# Substitutions in a minibinder against a Bacillota sigma24 family protein

The starting design was a 93-residue minibinder with three helices, and it could not be placed on its target with any confidence. The target was a DNA-directed RNA polymerase specialized sigma24 family protein from Bacillota, possibly just one domain of it. All structures and changes in binding described here were computed, and none was measured in the laboratory.

Target sequence: MDNMSMEVLIKKVYAFAFRLTGSENSACILAEAAINRMVQASDLSNNMSEDFFMCIAKDICNIYISNPKPLTYEDCEEYEKKADANMLQKIILSLEPLNRITIIWKDVYGFSLNEIIPAVNQPYNILQQVLASTRHQIIVQTLKEGELGEKSI

Starting design: MESEEDEYKRLLEAAEALRQELEEALASSGDGNDDIAKMVEQLKAAIKEVIVQYQDYKDAKDSGGADGSPLKLAILKLKFVVMVLRHLLATLA

In silico complex, binder last:
């Protein structure tokens, strides 16, 4: 299995930060800070693997939850300006920080909840409960939006 | 206050200067730094790709449909390149 290129890695890091914040400016700030932490840890030369991406994503989550910026009208407005804005992503951006991190981590990126524990300082059983509650919230909100409109994607 | 295009230009100049400094340090240190030399080649390729991305962004902007996302991504890529180049220079020291 080949490691990803530097270009692919940076695109993935930016995309992760953008899913979390809904803001290109916030995504750049978080990505830069997380990358800086990882560069200082010094094991760059041979290993741009999926595990390396996960470590950067973990740092993004830690930085985000330590200084949570509540979902603001400005974050939602910036995302909505993009063509074909995804309703599911809009619902995710309305979630509280821990719920948002948990659903993106597990259901969007397929990472293990065990790996995010130190970044969010929550035990595994709490993260499982948060994940289940978040999945339920998303289902309920999706059905509610379907009642207001005939189409949902 | 620095515009995003001015930030891009500053970072590109920094990346090229650091790349040149690192290549000169590698040449004077002799053999034994193969891992760093390989990374320098990857960073050179990354810089070339960012330049192409910036040119594509400028072309799209001139046709009136530019999205700011490609420029922000190019800036982030250059920040990463600069950070890695500085780290590699420190490793040679």
């Amino acid at each position: 299995m080949d490691n990803m290129s530097m270009e692919v890695l940076i695109k993935k890091v930016y995309a992760f930060a953008f899913r979390l914040t809904g803001s290109e400016n916030s995504a750049c700030i978080l990505a830069e800070a997380a990358i800086n932490r990882m560069v200082q840890a010094s094991d760059l030369s041979n290993n741009m693997s999926e595990d390396f991406f996960m470590c950067i994503a973990k740092d993004i989550c830690n930085i985000y939850i330590s200084n949570p910026k509540p979902l603001t009208y400005e974050d939602c407005e910036e995302y909505e300006k993009k063509a074909d804005a995804n309703m599911l992503q809009k619902i995710i951006l309305s979630l509280e920080p821990l719920n948002r991190i948990t659903i993106i981590w597990k259901d969007v990126y397929g990472f293990s909840l065990n790996e995010i524990i130190p970044a969010v300082n929550q035990p595994y059983n709490i993260l499982q409960q948060v994940l289940a509650s978040t999945r339920h919230q998303i289902i309920v909100q999706t059905l509610k939006e379907g009642e207001l409109g005939e189409k949902s994607i | 206050m620095e515009s995003e295009e001015d930030e891009y230009k500053r970072l590109l100049e920094a990346a090229e200067a650091l790349r040149q400094e690192l290549e000169e340090a590698l040449a004077s240190s002799g053999d034994g730094n193969d891992d760093i030399a390989k990374m320098v080649e990857q960073l050179k390729a990354a810089i070339k790709e960012v330049i192409v991305q910036y040119q594509d962004y400028k072309d799209a902007k001139d046709s009136g449909g530019a999205d700011g996302s490609p420029l922000k991504l190019a800036i982030l890529k250059l920040k990463f390149v600069v950070m890695v180049l500085r780290h590699l220079l420190a490793t040679l020291a």

Each trial was made from, and compared with, the best design so far, called the template.

Trial 1. S29V put a branched, nonpolar valine in place of a serine in a binder loop. With the template's placement unsettled, the serine had no assignable partners. The variant ranked lower and was not confidently placed either. Valine may suit a flexible loop less well than serine, but no contacts supported an explanation.

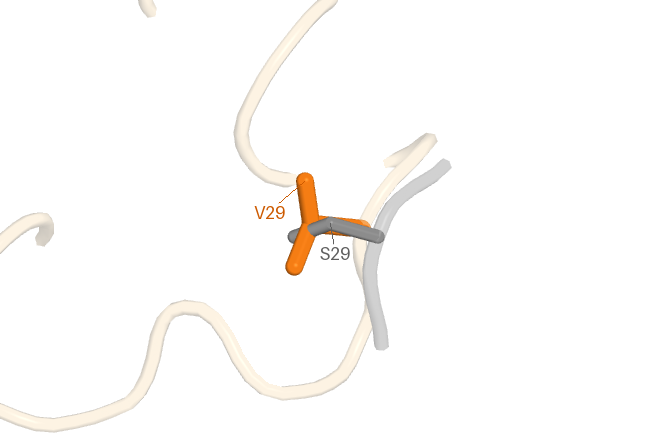
S29V is shown with the old binder laid onto the new pose, the old side chain gray and the new one orange; target residues, blue in close-ups, are too distant to be drawn here. Only one of the repeated predictions is pictured each time, with dashes for its possible hydrogen bonds; the text counts only contacts that most of the models share.

Trial 2. L76V shortened a leucine in binder helix 3 whose contacts were likewise unknown. Predicted binding was weaker, and no reliable arrangement emerged. Valine offers less nonpolar surface than leucine and is less comfortable in a helix, and either could have mattered.

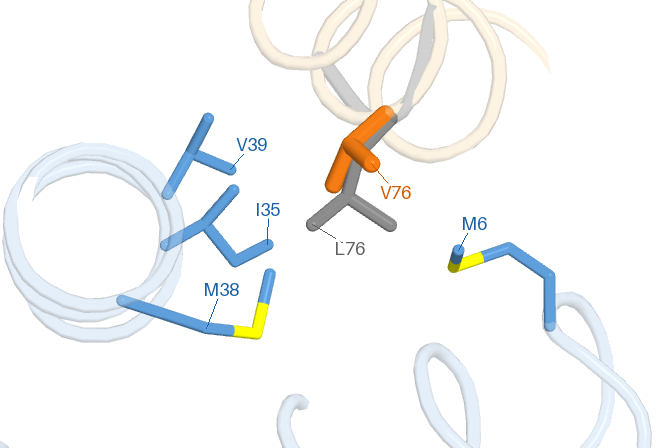
L76V is shown near target M6, I35, M38 and V39, with the old binder laid onto the new pose.

Trial 3. L76H exchanged the same leucine for a polar aromatic ring. The substitution was predicted to be harmful. The binder's position remained uncertain, so the results with valine and histidine only hinted that leucine's shape and hydrophobicity were useful here.

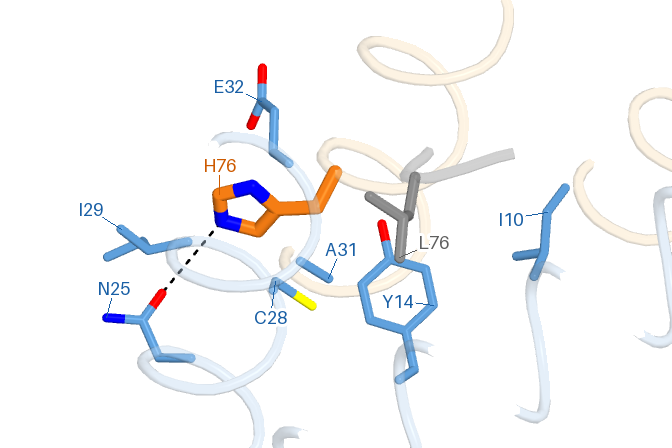
L76H is shown among target residues including I10, Y14, C28, A31 and E32.

Trial 4. G68L and F80L introduced two leucines into binder helix 3, replacing a glycine at its start and a phenylalanine further along, neither with established partners. Together they reduced predicted binding. There was still no dependable complex, and the effects of the two substitutions could not be separated.

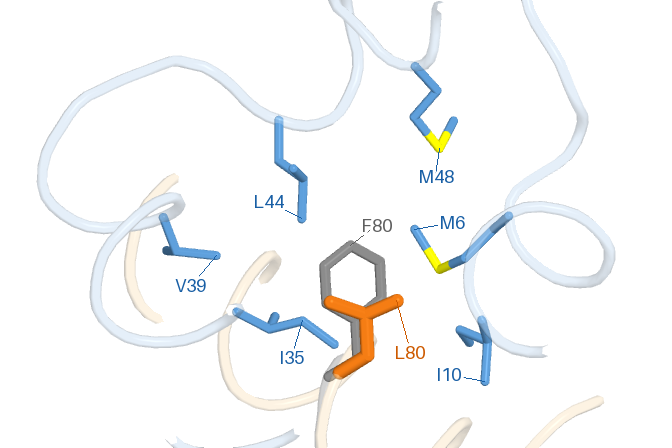
F80L is shown with target M6, I10, I35, V39, L44 and M48.

Trial 5. D67L removed a negative charge, again without known contacts, from the binder loop leading into helix 3. Predicted binding was essentially unchanged, and the template was kept. A nonpolar side chain here did not settle where the binder sat.

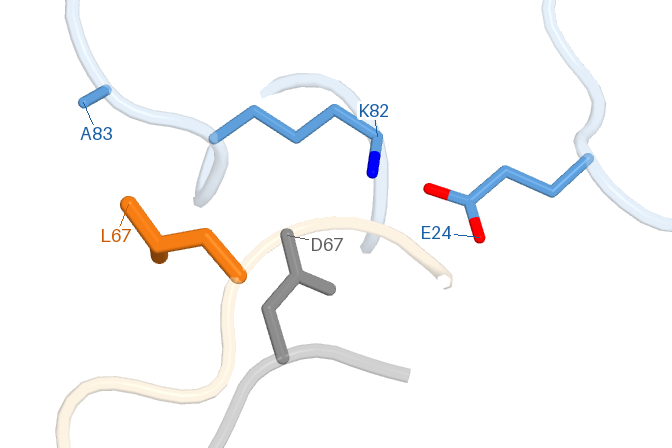
D67L is shown near target E24, K82 and A83.

Trial 6. L73R placed a long, positively charged arginine in binder helix 3, at a leucine with no assigned partners. This variant ranked lower, leaving the starting design as the template. Its placement was too uncertain to reveal a cause.

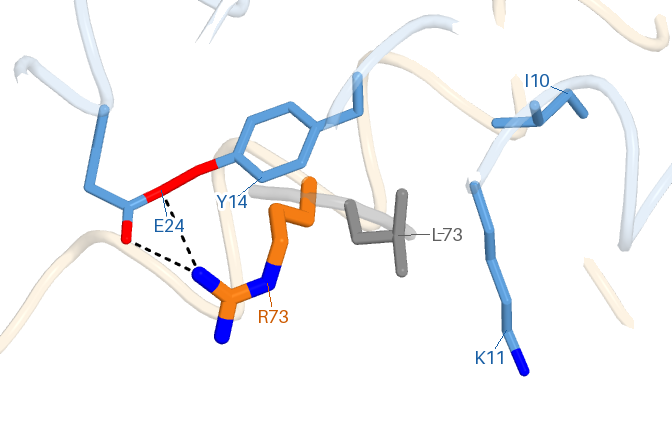
L73R is shown with target I10, K11, Y14 and E24.

Trial 7. M83S and H87K changed two residues one turn apart near the end of binder helix 3, neither of which had defined contacts. Predicted binding was far stronger, and both substitutions were carried forward. The binder now had a confident position. Its S83 hydrogen-bonded to target N36, while its K87 lay against target V39 and hydrogen-bonded to the backbone of target V39, Q40 and S42. A target helix ends there, and the free carbonyl oxygens at a helix end are good partners for lysine's positive tip. That cap may have anchored the binder, although neither substitution was tested alone.

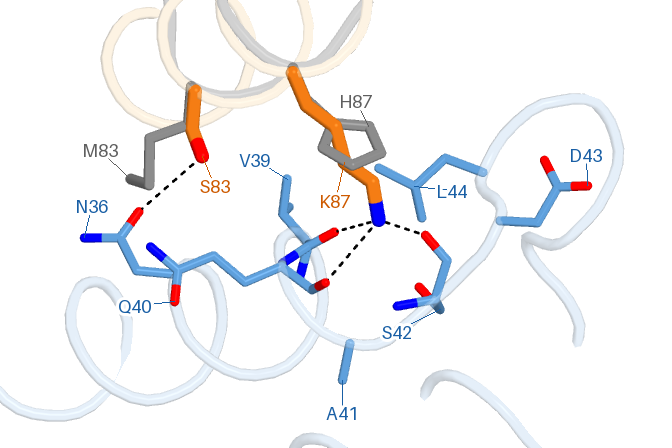
M83S and H87K are shown with target residues including N36, V39, Q40, S42 and L44.

Trial 8. M39D and L73Q made two nonpolar binder positions polar. M39 in helix 2 had rested against target L44 and M48, and binder L73 against target I10, K11 and Y14. The pair was predicted to be harmful. D39 instead touched and hydrogen-bonded to target S45, while Q73 kept only target Y14. Binder L43 also lost target M6, and K87 lost its bond to the target Q40 backbone. The new hydrogen bond probably did not repay the lost nonpolar packing.

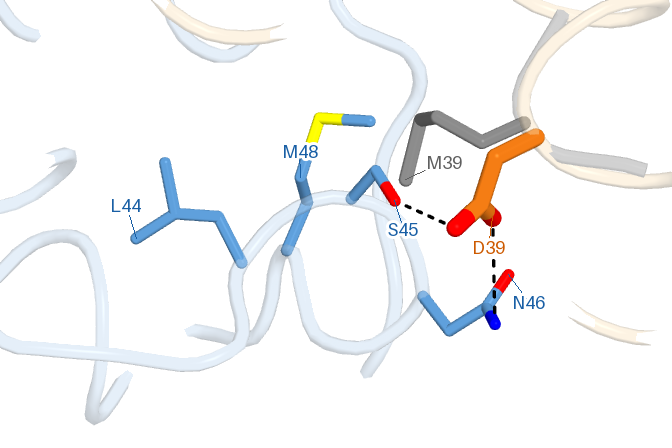
M39D is shown beside target L44, S45, N46 and M48.

Trial 9. F80L, now on its own, replaced a binder ring that sat among target M6, I10, I35, V39 and M48. Predicted binding was reduced. Leucine still reached target M6, I10 and I35 but not V39 or M48, and binder M39, A46 and L73 lost contact with target M48, M6 and I10, respectively. Although suitably nonpolar, leucine seemed too small to fill this pocket.

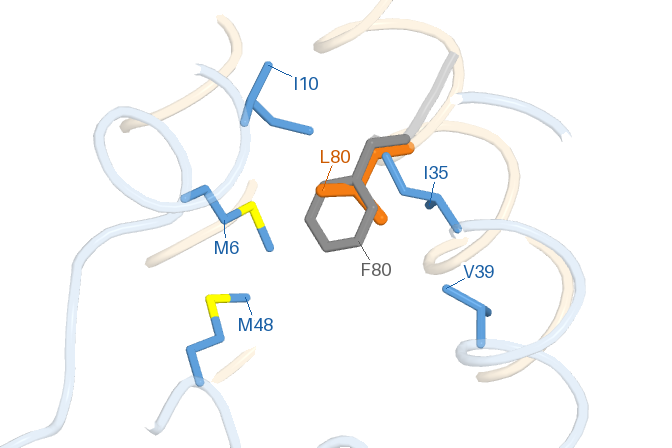
F80L is shown among target M6, I10, I35, V39 and M48.

Trial 10. L73W enlarged the binder leucine lying against target I10, K11 and Y14, while F80H put a smaller, more polar ring in place of the pocket phenylalanine. The variant ranked far lower and could no longer be placed reliably. Tryptophan may have crowded the interface, histidine may have been costly to bury without a polar partner, or both.

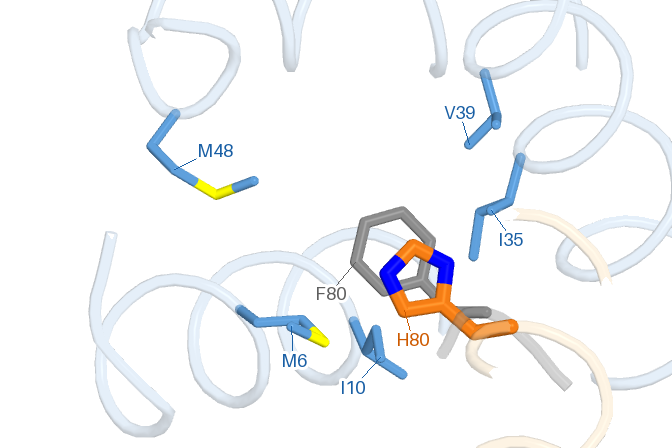
F80H is shown with target M6, I10, I35, V39 and M48.

Trial 11. G68S added a small polar side chain at the start of binder helix 3, where glycine had made no consistent target contact. The substitution was predicted to be harmless but brought no clear gain, so it was not kept. Serine only grazed target E24, and binder M39 lost contact with target M48. The position was probably too peripheral for so small an addition to matter.

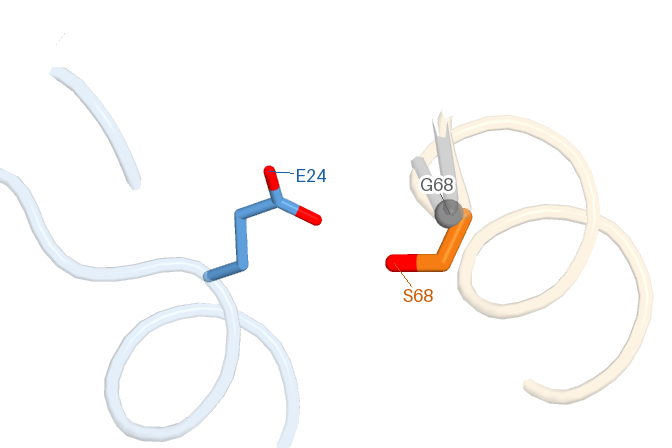
G68S is shown near target E24.

Trial 12. F80E substituted a negatively charged glutamate for the binder phenylalanine surrounded by target M6, I10, I35, V39 and M48. Predicted binding was much weaker, and the binder lost its defined position. Burying a carboxylate strips away its water, and these hydrophobic side chains could offer nothing in return, which likely explained the size of the loss.

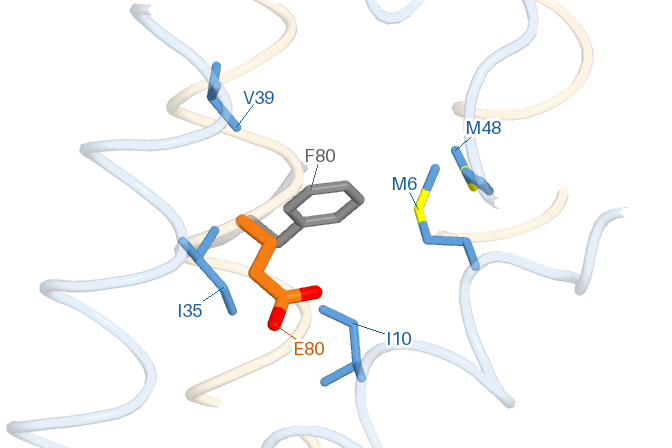
F80E is shown with target M6, I10, I35, V39 and M48, the variant laid onto the earlier design's pose.

Trial 13. K77Q neutralized a lysine in binder helix 3 that had touched target E7 and I10 and formed a salt bridge with E7. Predicted binding improved, and the variant became the template. Glutamine kept both neighbors without the salt bridge. Binder F80 gained target L9, binder D67 no longer lay close to the like-charged target E24, and binder L73 lost target I10. A small shift in seating may have been worth more than the salt bridge, since such pairs often contribute little when exposed to water.

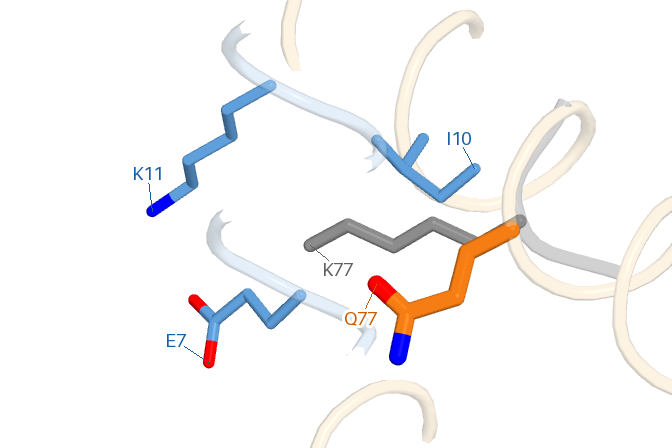
K77Q is shown with target E7, I10 and K11.

Trial 14. Q77N shortened the new glutamine, which lay against target E7 and I10, by one methylene group. It ranked lower. Asparagine reached only I10, and binder F80 gave up its contact with target L9. Because both side chains end in an amide, the difference probably came from glutamine's reach or its better fit to a helix.

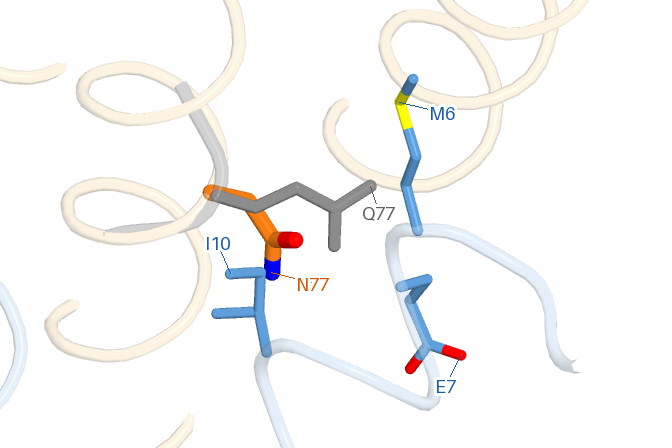
Q77N is shown with target M6, E7 and I10.

Trial 15. L73I moved the branch point of a binder side chain that, in this template, touched target K11 and Y14. The substitution was predicted to be helpful and was carried forward. Isoleucine touched only Y14, but binder S69 gained a hydrogen bond to target K82, while binder D67 again approached target E24. The new shape may have seated the start of helix 3 more favorably, though these mixed contact changes did not clearly explain the gain.

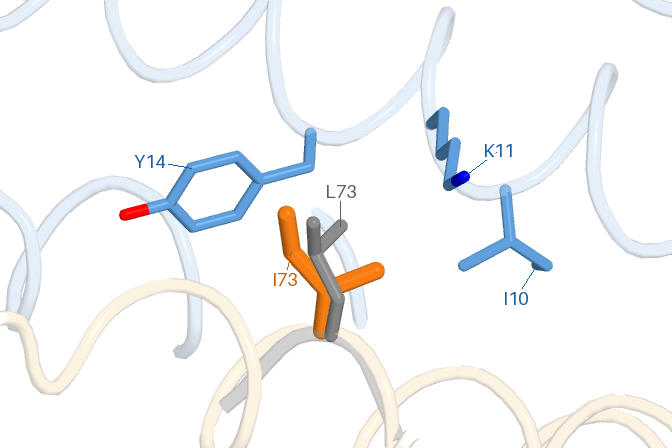
L73I is shown with target I10, K11 and Y14.

Trial 16. Q42I replaced a glutamine in binder helix 2 that only brushed target M6 and M48, and F80W enlarged the ring held among target M6, L9, I10, I35, V39 and M48. Predicted binding was weaker. I42 merely brushed M48, while tryptophan traded target V39 and M48 for F52 and I56. Binder E49 gained hydrogen bonds to target S5 and the E7 backbone, and binder Q77 reached target M6, but binder D35 and L43 lost target S45 and M6, respectively. The larger ring may have disturbed the overall fit despite its new contacts, although Q42I could also have contributed.

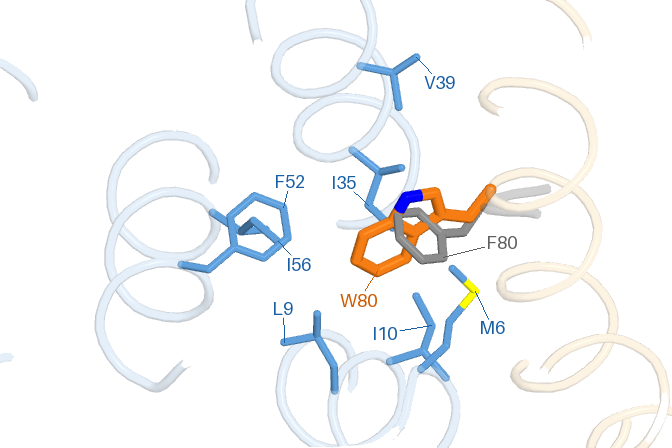
F80W is shown among target M6, L9, I10, I35, V39, F52 and I56.

Trial 17. K72F put an aromatic ring in place of a lysine in binder helix 3 that had lain along target E24 and C28. Predicted binding was greatly reduced. The ring touched target Y14, E24 and N25. The backbone of binder S69 gained a hydrogen bond to target E24 and binder L76 reached target C28, but binder Q77 and F80 lost target E7 and L9, respectively. A flexible, positive side chain probably suited the acidic E24 better, even though no salt bridge had been seen.

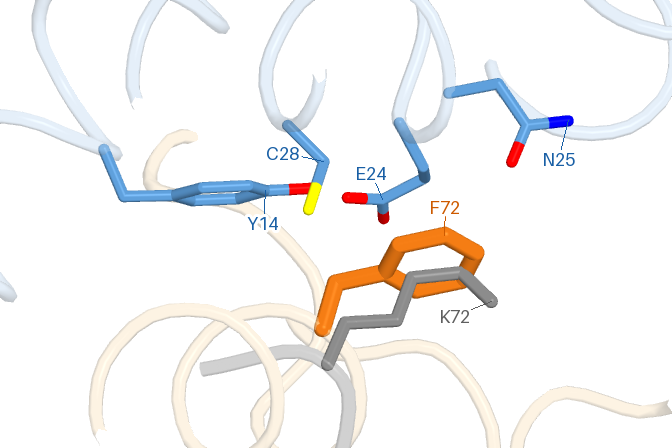
K72F is shown with target Y14, E24, N25 and C28.

Trial 18. L76E charged a binder leucine nestled among target I10, Y14, A31, E32 and I35, and Q77G removed the adjacent side chain that touched target E7 and I10. The variant ranked far lower, with no trustworthy placement. Glutamate would have faced a largely nonpolar patch and the like charge of E32, while glycine could have loosened the helix. Either might account for the loss.

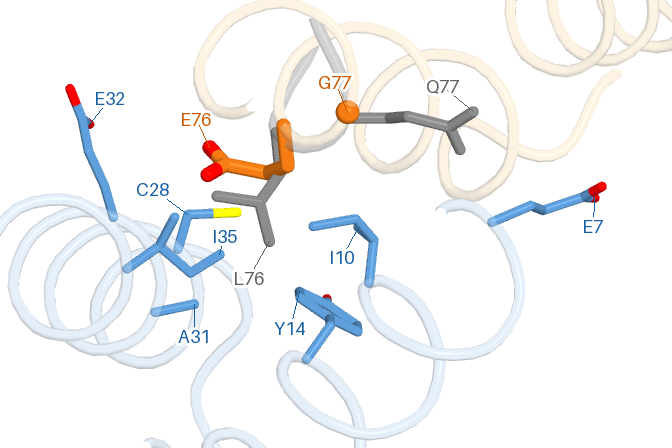
L76E and Q77G are shown with target E7, I10, Y14, C28, A31, E32 and I35.

The best design overall came from trial 15 and carried L73I, K77Q, M83S and H87K. It ranked far higher than the starting design and had a confidently predicted interface.

Final design: MESEEDEYKRLLEAAEALRQELEEALASSGDGNDDIAKMVEQLKAAIKEVIVQYQDYKDAKDSGGADGSPLKIAILQLKFVVSVLRKLLATLA

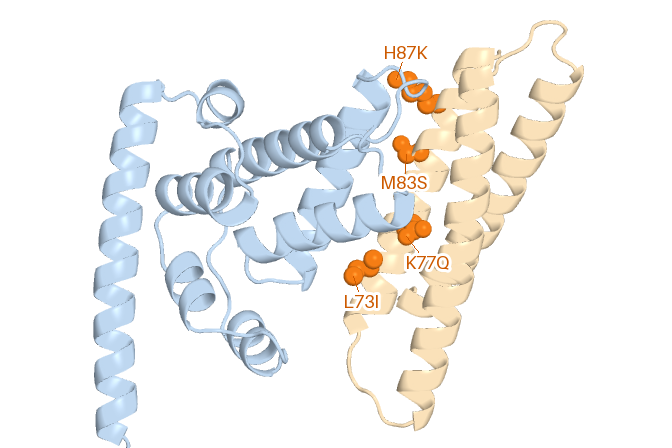
The whole final complex is shown with the target pale blue, the binder pale orange and the side chains that differ from the start as orange spheres.

The predictions favored a binder that laid helix 3 across the target's hydrophobic patch. At the center they preferred phenylalanine at binder position 80, among target M6, L9, I10, I35, V39 and M48, and leucine at 76, against target I10, Y14, A31, E32 and I35. Beside these, isoleucine did best at 73, against target Y14, and glutamine at 77, spanning target E7 and I10. Binder M39 and V84 added nonpolar contact with target L44, as did binder L43 and A46 with target M6, though none was tested alone.

Toward the ends of helix 3, the predictions favored polar side chains: lysine at 72 beside target E24, and serine at 83 together with lysine at 87. In the final model K87 still capped the target backbone at V39, Q40 and S42, while S83 rested against target V39 without its earlier bond to N36. The predictions disfavored a charged or smaller residue at 80, valine or histidine at 76, a shorter amide at 77 and a phenyl ring at 72. Less certainly, they also argued against tryptophan at 73 or 80 and against trading nonpolar packing at 39 and 73 for polar side chains.